# Mutations in a minibinder against an Aphanomyces Rab-GAP TBC domain-containing protein

The target was a Rab-GAP TBC domain-containing protein from Aphanomyces.

Target sequence: MSNHLAYSPTPEVDLSHASQSKRESSVLDQDLAVDLDAWRATALDGIDGCDRPMVWRVLLHVVGPHPTEWARELDVKRAGYSHLVRDQSPFHDNNLDHNLNVVTRRRDLVKEDETLLHDIQKDVARTHVALPFFSLHGMASDWMVRILFLFAKTHEDIGYSQGMHEILAPLLYVFGTDVDLAWSQHAEADAFAAFECIMHLLAPLHLTSKHQPTRTGVQVQMARLHTLLRQHDATVWLQLNSLGVHPEYYSFRWYITLLAHELEMNDTLRLWDALLADSKRFAFVHYVCVALILSHRHALLDRQADFGTCLTALQSKPTVGIEALLAKANQLREVDRRADLARVGRSTGGIGLSTK

Starting binder sequence: MSKEEEKELGDELHEEASALTWNSAKLNEELAKKQIKKIKEAKEKYGKEPVKRVIKDLKILILVLEKAGADNYAKNTKEFLEELKKEVPVDD

Predicted structure:
Amino acid sequence: MSNHLAYSPTPEVDLSHASQSKRESSVLDQDLAVDLDAWRATALDGIDGCDRPMVWRVLLHVVGPHPTEWARELDVKRAGYSHLVRDQSPFHDNNLDHNLNVVTRRRDLVKEDETLLHDIQKDVARTHVALPFFSLHGMASDWMVRILFLFAKTHEDIGYSQGMHEILAPLLYVFGTDVDLAWSQHAEADAFAAFECIMHLLAPLHLTSKHQPTRTGVQVQMARLHTLLRQHDATVWLQLNSLGVHPEYYSFRWYITLLAHELEMNDTLRLWDALLADSKRFAFVHYVCVALILSHRHALLDRQADFGTCLTALQSKPTVGIEALLAKANQLREVDRRADLARVGRSTGGIGLSTK
Amino acid sequence: MSKEEEKELGDELHEEASALTWNSAKLNEELAKKQIKKIKEAKEKYGKEPVKRVIKDLKILILVLEKAGADNYAKNTKEFLEELKKEVPVDD
């Protein structure tokens, strides 16, 4: 009932009716920004489905914080995407004719682009096929292929790697299932813009730097997971370390997909609400991953545990609900926040600051 | 070498060798040469066991990646493993 009643961004924006409010912005409100802190707090607690499409656009910086500018900002991005489709689409039909049996590839693609398109099509064909929105030969599958291809062509420093289709899918799902057709008709263009924004945030975490190739990229994130695990549960860490259960054996997909492969769509959306609210560029994901490891603690520390049983447990589907996982992750983060505050207090001569 | 030092060496060699899994093919060419040199030096100093362990751990990684459907990452790992076996043989 109260999907955003605890939040009061601006007088002219009602989060409980975000799609209606987006269309009704007034000239008199040009200088009023949304209350980003309130919106982040809503996202941490879970965003109501009708509000999520607009909240994600704001939190990903697809649009700025001023509702009176949103139409212009989106028109620019949507026009840019239309131009890009016209110039570089891998398909003959720029509008994707779904009345035909097959969408045909352009025959003038160079070999590298043919390989790229083939790799993307393979991955997309297996993406969330149980959901009607993503059914094989559905409109969403063709949109995903086009978005990923055009992204790789316009961001050659990032390119395409396996897993990016699972980053795109929740974005496209949220925008494409918006019940307001004034917004969902633009799902492809808006998902492309959102995908650009999220990949800009993820690229420093996932891509290897030419300057420090063994100290950057997703391998660094997986190493940080085991460092954080050791800090919060040295017993579990020692068990995995002594058995040789390296973090990449079970956590690489957790990071490259932001856990989207491990969760059903609704749980993915709930998790990503919290991740996008995180001001520290997805640092919270490490705590979620530790919480996921610890959800298997009993199996990992069983007297009969060995390499095989531990790996099987860590590779299995989550056995706890998403809210329990997030609650544990928040608990772990709060422990670290308190420890950091205590350390800073000692460094600044905090004896005079507090007697509690 | 102590048992703790032996495990630490093996963990280090695995971490560095498995980095090739996550990198582009172009970047991997240079990194593969560096990693093979380091593994050769470990073989000269400590015998065949560090090399056998790296091979075992890379084979496990390949199986994990294939089970997860991560075929492009598995391919990177397989390519390095083939080069490693050729350049640093530990037959039998």
């Amino acid at each position: 009932m109260s999907n955003h009643l605890a939040y009061s961004p601006t007088p002219e924006v009602d989060l409980s009716h975000a799609s209606q409010s987006k269309r009704e912005s007034s000239v008199l409100d040009q200088d009023l920004a949304v209350d980003l802190d309130a919106w982040r707090a809503t996202a941490l607690d879970g965003i109501d489905g009708c509000d999520r499409p607009m909240v994600w656009r704001v939190l990903l910086h697809v649009v700025g914080p001023h509702p009176t500018e949103w139409a212009r900002e989106l028109d620019v991005k949507r026009a840019g995407y239309s131009h890009l489709v016209r110039d570089q689409s891998p398909f003959h039909d720029n509008n994707l004719d779904h009345n035909l049996n097959v969408v045909t590839r352009r025959r003038d693609l160079v070999k590298e682009d043919e390989t790229l398109l083939h790799d993307i099509q393979k991955d997309v064909a297996r993406t969330h096929v149980a959901l009607p929105f993503f059914s094989l030969h559905g409109m969403a599958s063709d949109w995903m292929v086009r978005i990923l291809f055009l992204f790789a062509k316009t961001h050659e420093d990032i390119g395409y790697s396996q897993g990016m289709h699972e980053i795109l899918a929740p974005l496209l799902y949220v925008f494409g299932t918006d019940v307001d057709l004034a917004w969902s008709q633009h799902a492809e263009a808006d998902a492309f813009a959102a995908f650009e924004c999220i990949m800009h945030l993820l690229a420093p975490l996932h891509l290897t730097s030419k300057h420090q190739p063994t100290r950057t990229g997703v391998q660094v994130q997986m190493a940080r997971l085991h460092t954080l695990l050791r800090q919060h549960d040295a017993t579990v860490w020692l068990q995995l370390n002594s058995l040789g259960v390296h973090p990449e054996y079970y956590s690489f997909r957790w990071y490259i997909t932001l856990l989207a492969h491990e969760l059903e769509m609704n749980d993915t959306l709930r998790l990503w609400d919290a991740l996008l609210a995180d001001s520290k560029r997805f640092a919270f994901v490490h705590y979620v991953c530790v919480a996921l490891i610890l959800s298997h603690r009993h199996a990992l520390l069983d007297r009969q545990a060995d390499f095989g049983t531990c790996l099987t447990a860590l590779q299995s589907k989550p056995t706890v609900g998403i809210e329990a996982l997030l609650a544990k992750a928040n608990q772990l983060r709060e422990v670290d926040r308190r420890a950091d505050l205590a350390r800073v207090g000692r460094s600044t001569g905090g004896i005079g600051l507090s007697t509690k | 070498m102590s048992k703790e030092e032996e495990k630490e060496l093996g963990d280090e060699l695995h971490e560095e060798a498995s980095a090739l899994t996550w990198n582009s093919a172009k970047l991997n060419e240079e990194l593969a040469k560096k990693q093979i040199k380091k593994i050769k030096e470990a073989k000269e100093k400590y015998g065949k066991e560090p090399v056998k362990r790296v091979i075992k751990d890379l084979k496990i990684l390949i199986l994990v990646l294939e089970k997860a459907g991560a075929d492009n990452y598995a391919k990177n790992t397989k390519e390095f493993l083939e080069e490693l076996k050729k350049e640093v043989p530990v037959d039998d």

All structures and outcomes described here were predicted by computation, and none was measured experimentally.

## R to K at position 53 and A to S at position 70

The first step changed R to K at position 53 and A to S at position 70, and the variant was expected to be a far weaker binder than the start. In binder helix 3, R53 had grazed target H246, whereas K53 had no steady partner. Binder loop residue A70 had rested against target F252, but S70 hydrogen-bonded to target R253 instead, and the binder shifted. Losing nonpolar contact with F252 may have been costly, although neither mutation was tested alone.

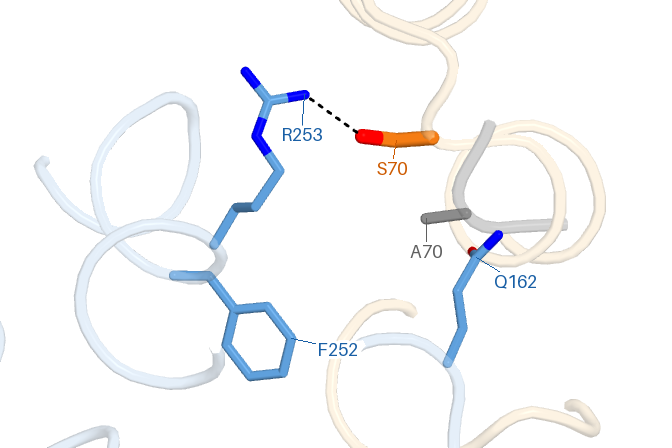
A to S at binder position 70, with the old side chain in gray, the new one in orange and target Q162, F252 and R253 in blue. Only one of the repeated predictions is pictured each time, with dashes for its possible hydrogen bonds; some don't hold up in repeat predictions, and the text doesn't count them.

## I to R at position 60

Changing I to R at position 60 left predicted binding about level with the running best, still the starting design. Both side chains lay against target Y249 and F307 from helix 3, suggesting that the aliphatic stem of arginine could stand in for isoleucine.

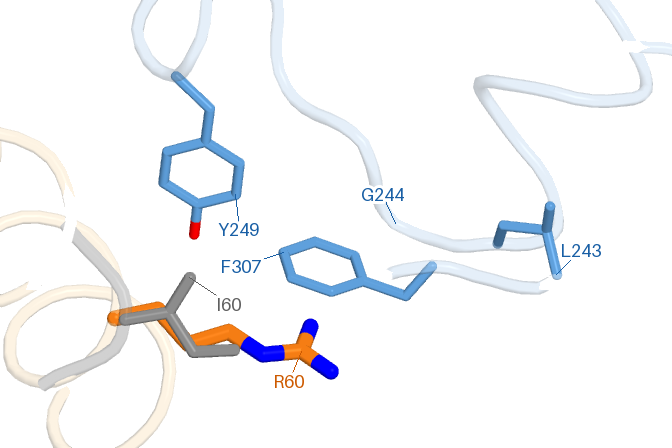
I to R at binder position 60, with target L243, G244, Y249 and F307.

## D to P at position 57

A far weaker binder was expected from D to P at position 57. The backbone of binder D57 had hydrogen-bonded to target Y249, and the variant could not be placed reliably on the target. Proline lacks an amide hydrogen and may have distorted helix 3.

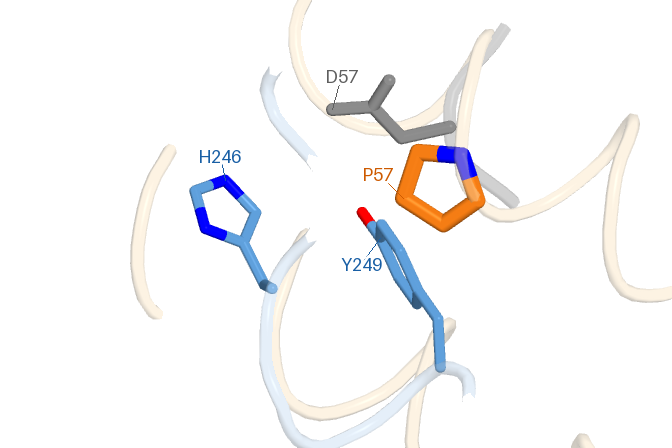
D to P at binder position 57, with target H246 and Y249.

## A to I at position 68

With A to I at position 68, the design was expected to be a weaker binder. At the end of helix 3, A68 had touched target F252 and made a backbone hydrogen bond to target R253. I68 contacted both but lost that bond, while binder Y73 lost its hydrogen bond to target Q162 and its contact with I256. The branched, nonpolar side chain may have disturbed these neighboring interactions.

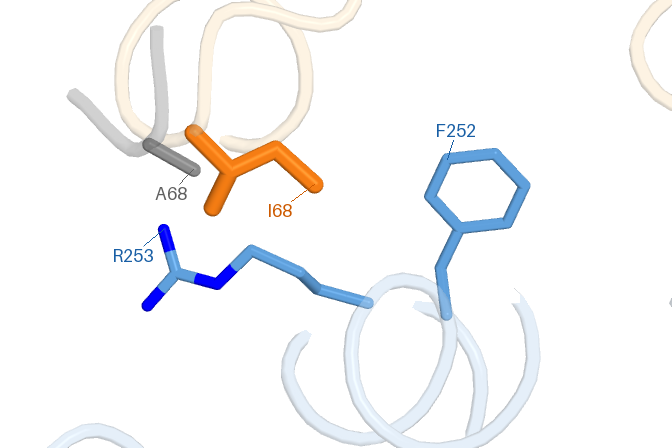
A to I at binder position 68, with target F252 and R253.

## E to D at position 15 and I to L at position 60

This step combined E to D at position 15 with I to L at position 60, and expected binding was essentially unchanged. In binder helix 1, D15 kept the hydrogen bond to target Q219, plausibly because it came from the backbone. Binder L60 preserved the packing against target Y249 and F307.

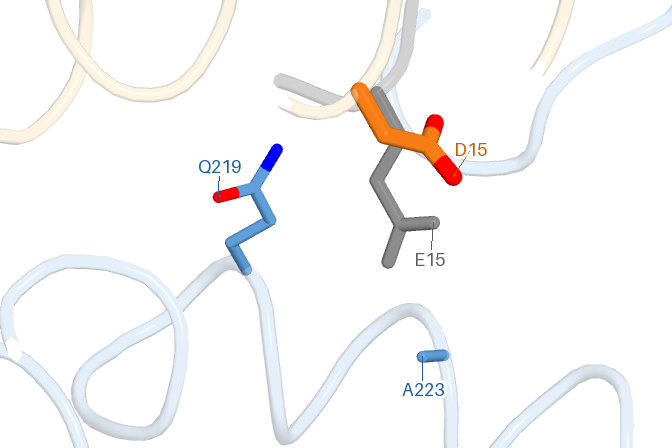
E to D at binder position 15, with target Q219 and A223.

## W to Q at position 22 and D to F at position 57

Together, W to Q at position 22 and D to F at position 57 were expected to give a much weaker binder. From helix 1, W22 had covered target V218, Q219, M222, E248 and F252. No dependable binding arrangement emerged for the variant. Polar glutamine may have suited this partly hydrophobic patch poorly, but the replacement of binder D57 could equally have been responsible.

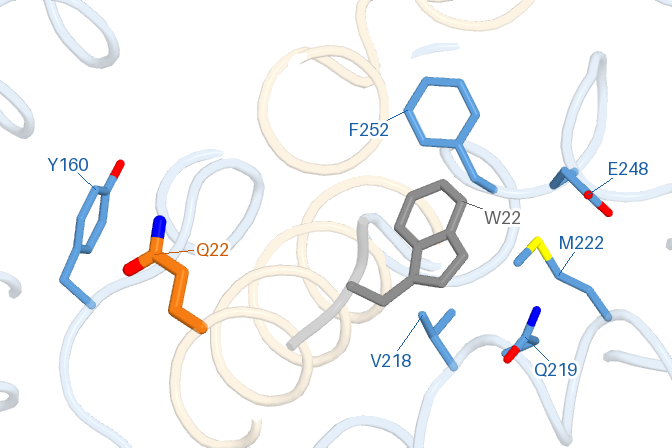
W to Q at binder position 22, overlaid on the earlier design's pose, with target Y160, V218, Q219, M222, E248 and F252.

## R to A at position 53 and L to F at position 61

The variant carrying R to A at position 53 and L to F at position 61 was expected to be a far weaker binder. In helix 3, L61 had sat against target E248 and Y249, but F61 retained only E248, and binder A53 made no stable contact. Binder A68 also lost touch with target F252. The ring may have fitted poorly, although its effect could not be separated from the loss of R53.

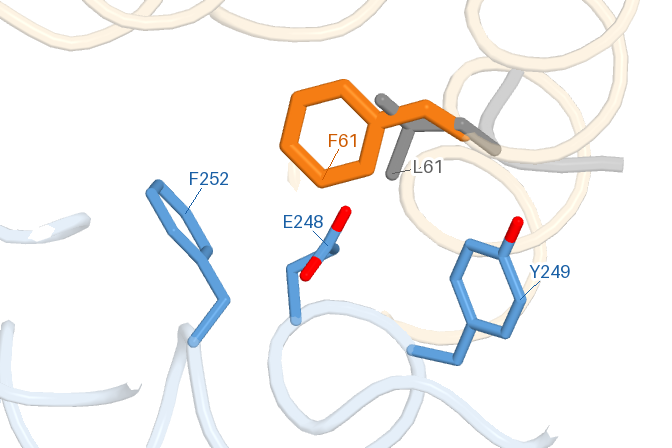
L to F at binder position 61, with target E248, Y249 and F252.

## R to Y at position 53 and D to E at position 71

Pairing R to Y at position 53 with D to E at position 71 was expected to yield a much weaker binder. In helix 4, D71 had made a backbone hydrogen bond to target Q162. The variant's placement was too uncertain for contacts to explain the result. All three pairs that replaced binder R53 fared badly, hinting at a role beyond its marginal target contact.

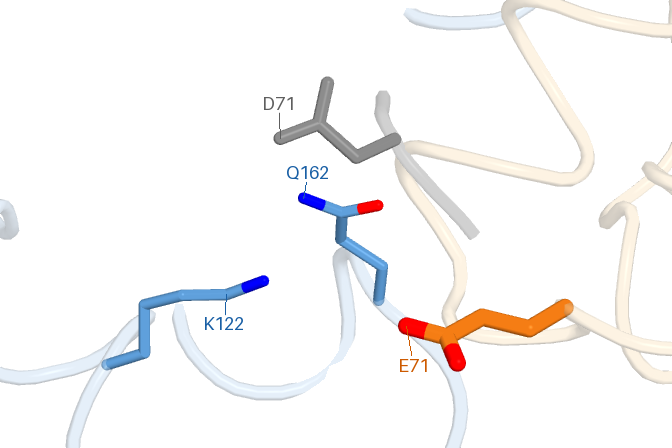
D to E at binder position 71, overlaid on the earlier design's pose, with target K122 and Q162.

## D to S at position 11

The mutation D to S at position 11 was expected to make a weaker binder. In helix 1, D11 had only brushed target N241 and H246, and S11 held no lasting contact. These small differences did not clearly explain the decline. The starting design remained the running best.

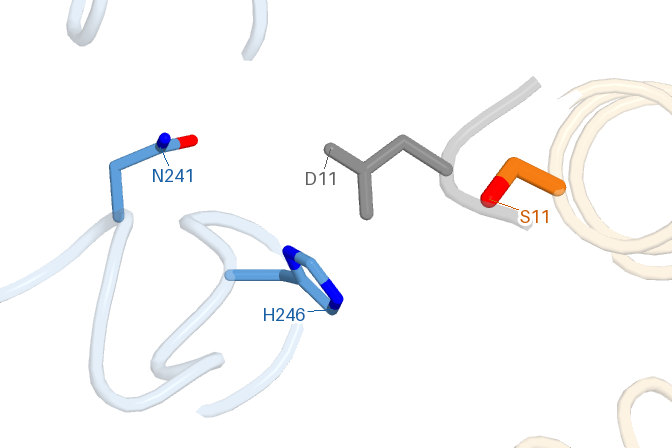
D to S at binder position 11, with target N241 and H246.

## A to D at position 68 and A to F at position 70

With A to D at position 68 and A to F at position 70, the design was expected to be a stronger binder and became the running best. Binder D68 gave up alanine's contact with target F252 and its backbone bond to target R253, forming a salt bridge with R253 instead. Where binder A70 had reached only F252, F70 spread across target Q162, F252, R253 and I256. Charge pairing and broader aromatic packing may both have helped, but neither was isolated.

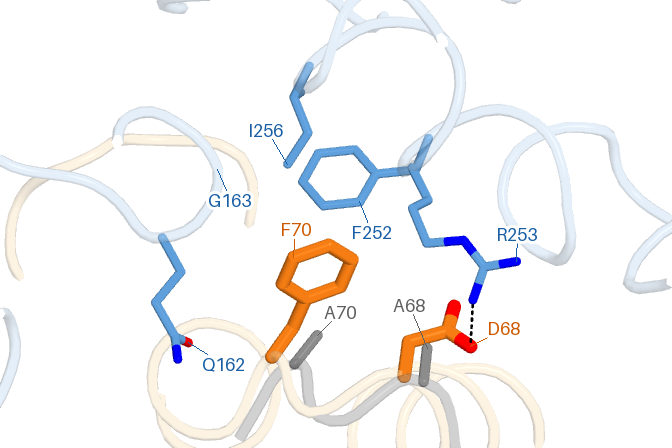
A to D at binder position 68 and A to F at position 70, with target Q162, G163, F252, R253 and I256.

## H to F at position 14 and A to M at position 25

Adding H to F at position 14 and A to M at position 25 was expected to give a stronger binder, and both were carried forward. In helix 1, H14 had touched target H246 and hydrogen-bonded to E248. F14 traded that bond for packing across target H246, E248 and Y249. Binder loop position 25 had no steady contact before or after, so the ring offered the more direct explanation, though methionine could also have contributed.

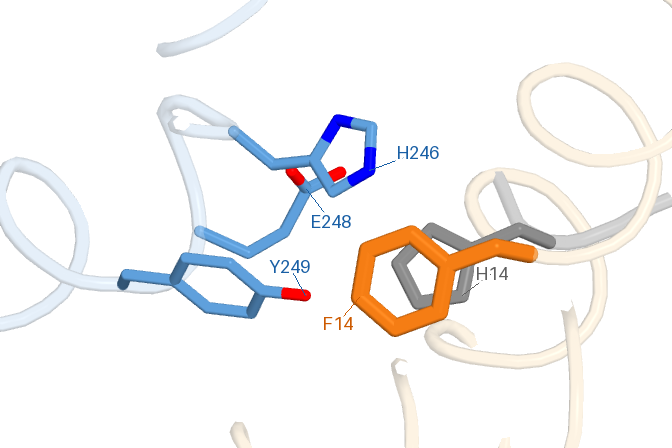
H to F at binder position 14, with target H246, E248 and Y249.

## W to L at position 22

The change of W to L at position 22 was expected to produce a stronger binder, which became the running best. L22 kept contact with target E248 and F252 but released V218, Q219 and M222. Nearby, binder A19 settled against target T214 and Q219, and binder E15 swapped its backbone bond to Q219 for packing. The smaller hydrophobic side chain may have let helix 1 sit more snugly, outweighing hydrogen bonds lost by binder N72 and Y73.

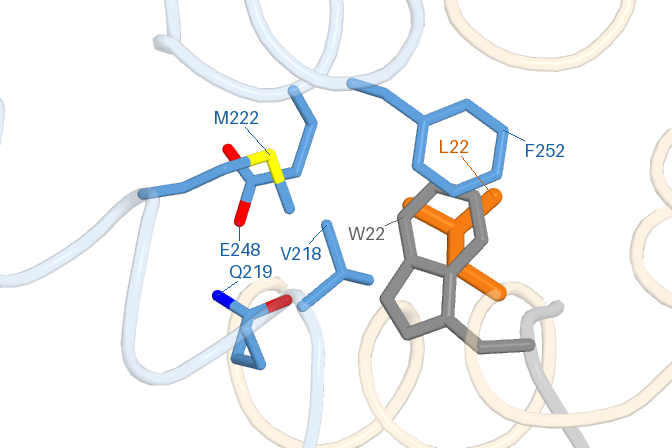
W to L at binder position 22, with target V218, Q219, M222, E248 and F252.

## K to E at position 67

After K to E at position 67, the design was expected to bind about as well as the running best, and the mutation was not kept. In helix 3, K67 had scarcely reached target Q315, and E67 made no persistent contact, consistent with a peripheral site tolerating either charge.

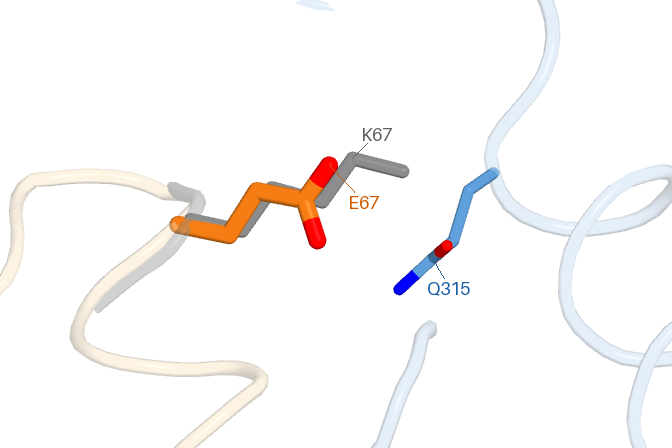
K to E at binder position 67, with target Q315.

## The design with F14, L22, M25, D68 and F70

The best design overall carried these five mutations and was expected to be a far stronger binder than the start, with a confidently modelled interface.

Final binder sequence: MSKEEEKELGDELFEEASALTLNSMKLNEELAKKQIKKIKEAKEKYGKEPVKRVIKDLKILILVLEKDGFDNYAKNTKEFLEELKKEVPVDD

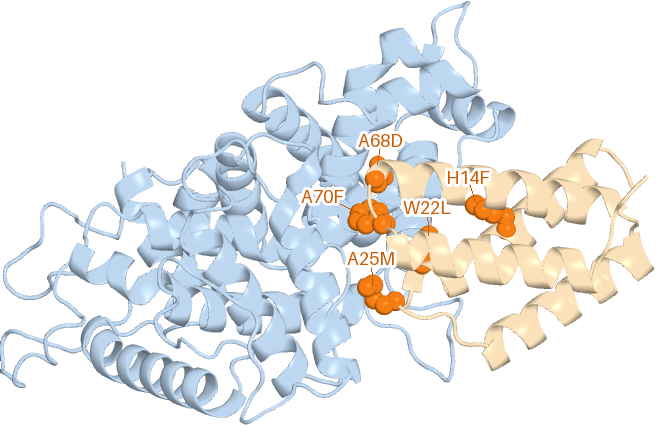
The whole final complex, with the target in pale blue, the binder in pale orange and side chains that differ from the start as orange spheres.

The predictions favored hydrophobic coverage around target Y249 and F252, supplied by aromatic binder residues F14, F70 and Y73 and aliphatic L22, I60, L61, V64 and L65. Around this core, acidic binder residues D68 and D71 paired with target R253 and K122, respectively, and binder D57 hydrogen-bonded to target H246 and Y249. Binder N23 bonded to the target backbone, and in this complex binder M25 reached target S161 and Q162.

Binder positions 15, 60 and 67 tolerated the substitutions tried. The predictions preferred leucine to tryptophan at position 22 and disfavored serine at 11, proline at 57 and isoleucine at 68. On the less certain evidence of paired mutations, they also favored keeping binder R53 and avoiding Q22, F57, F61, S70 and E71.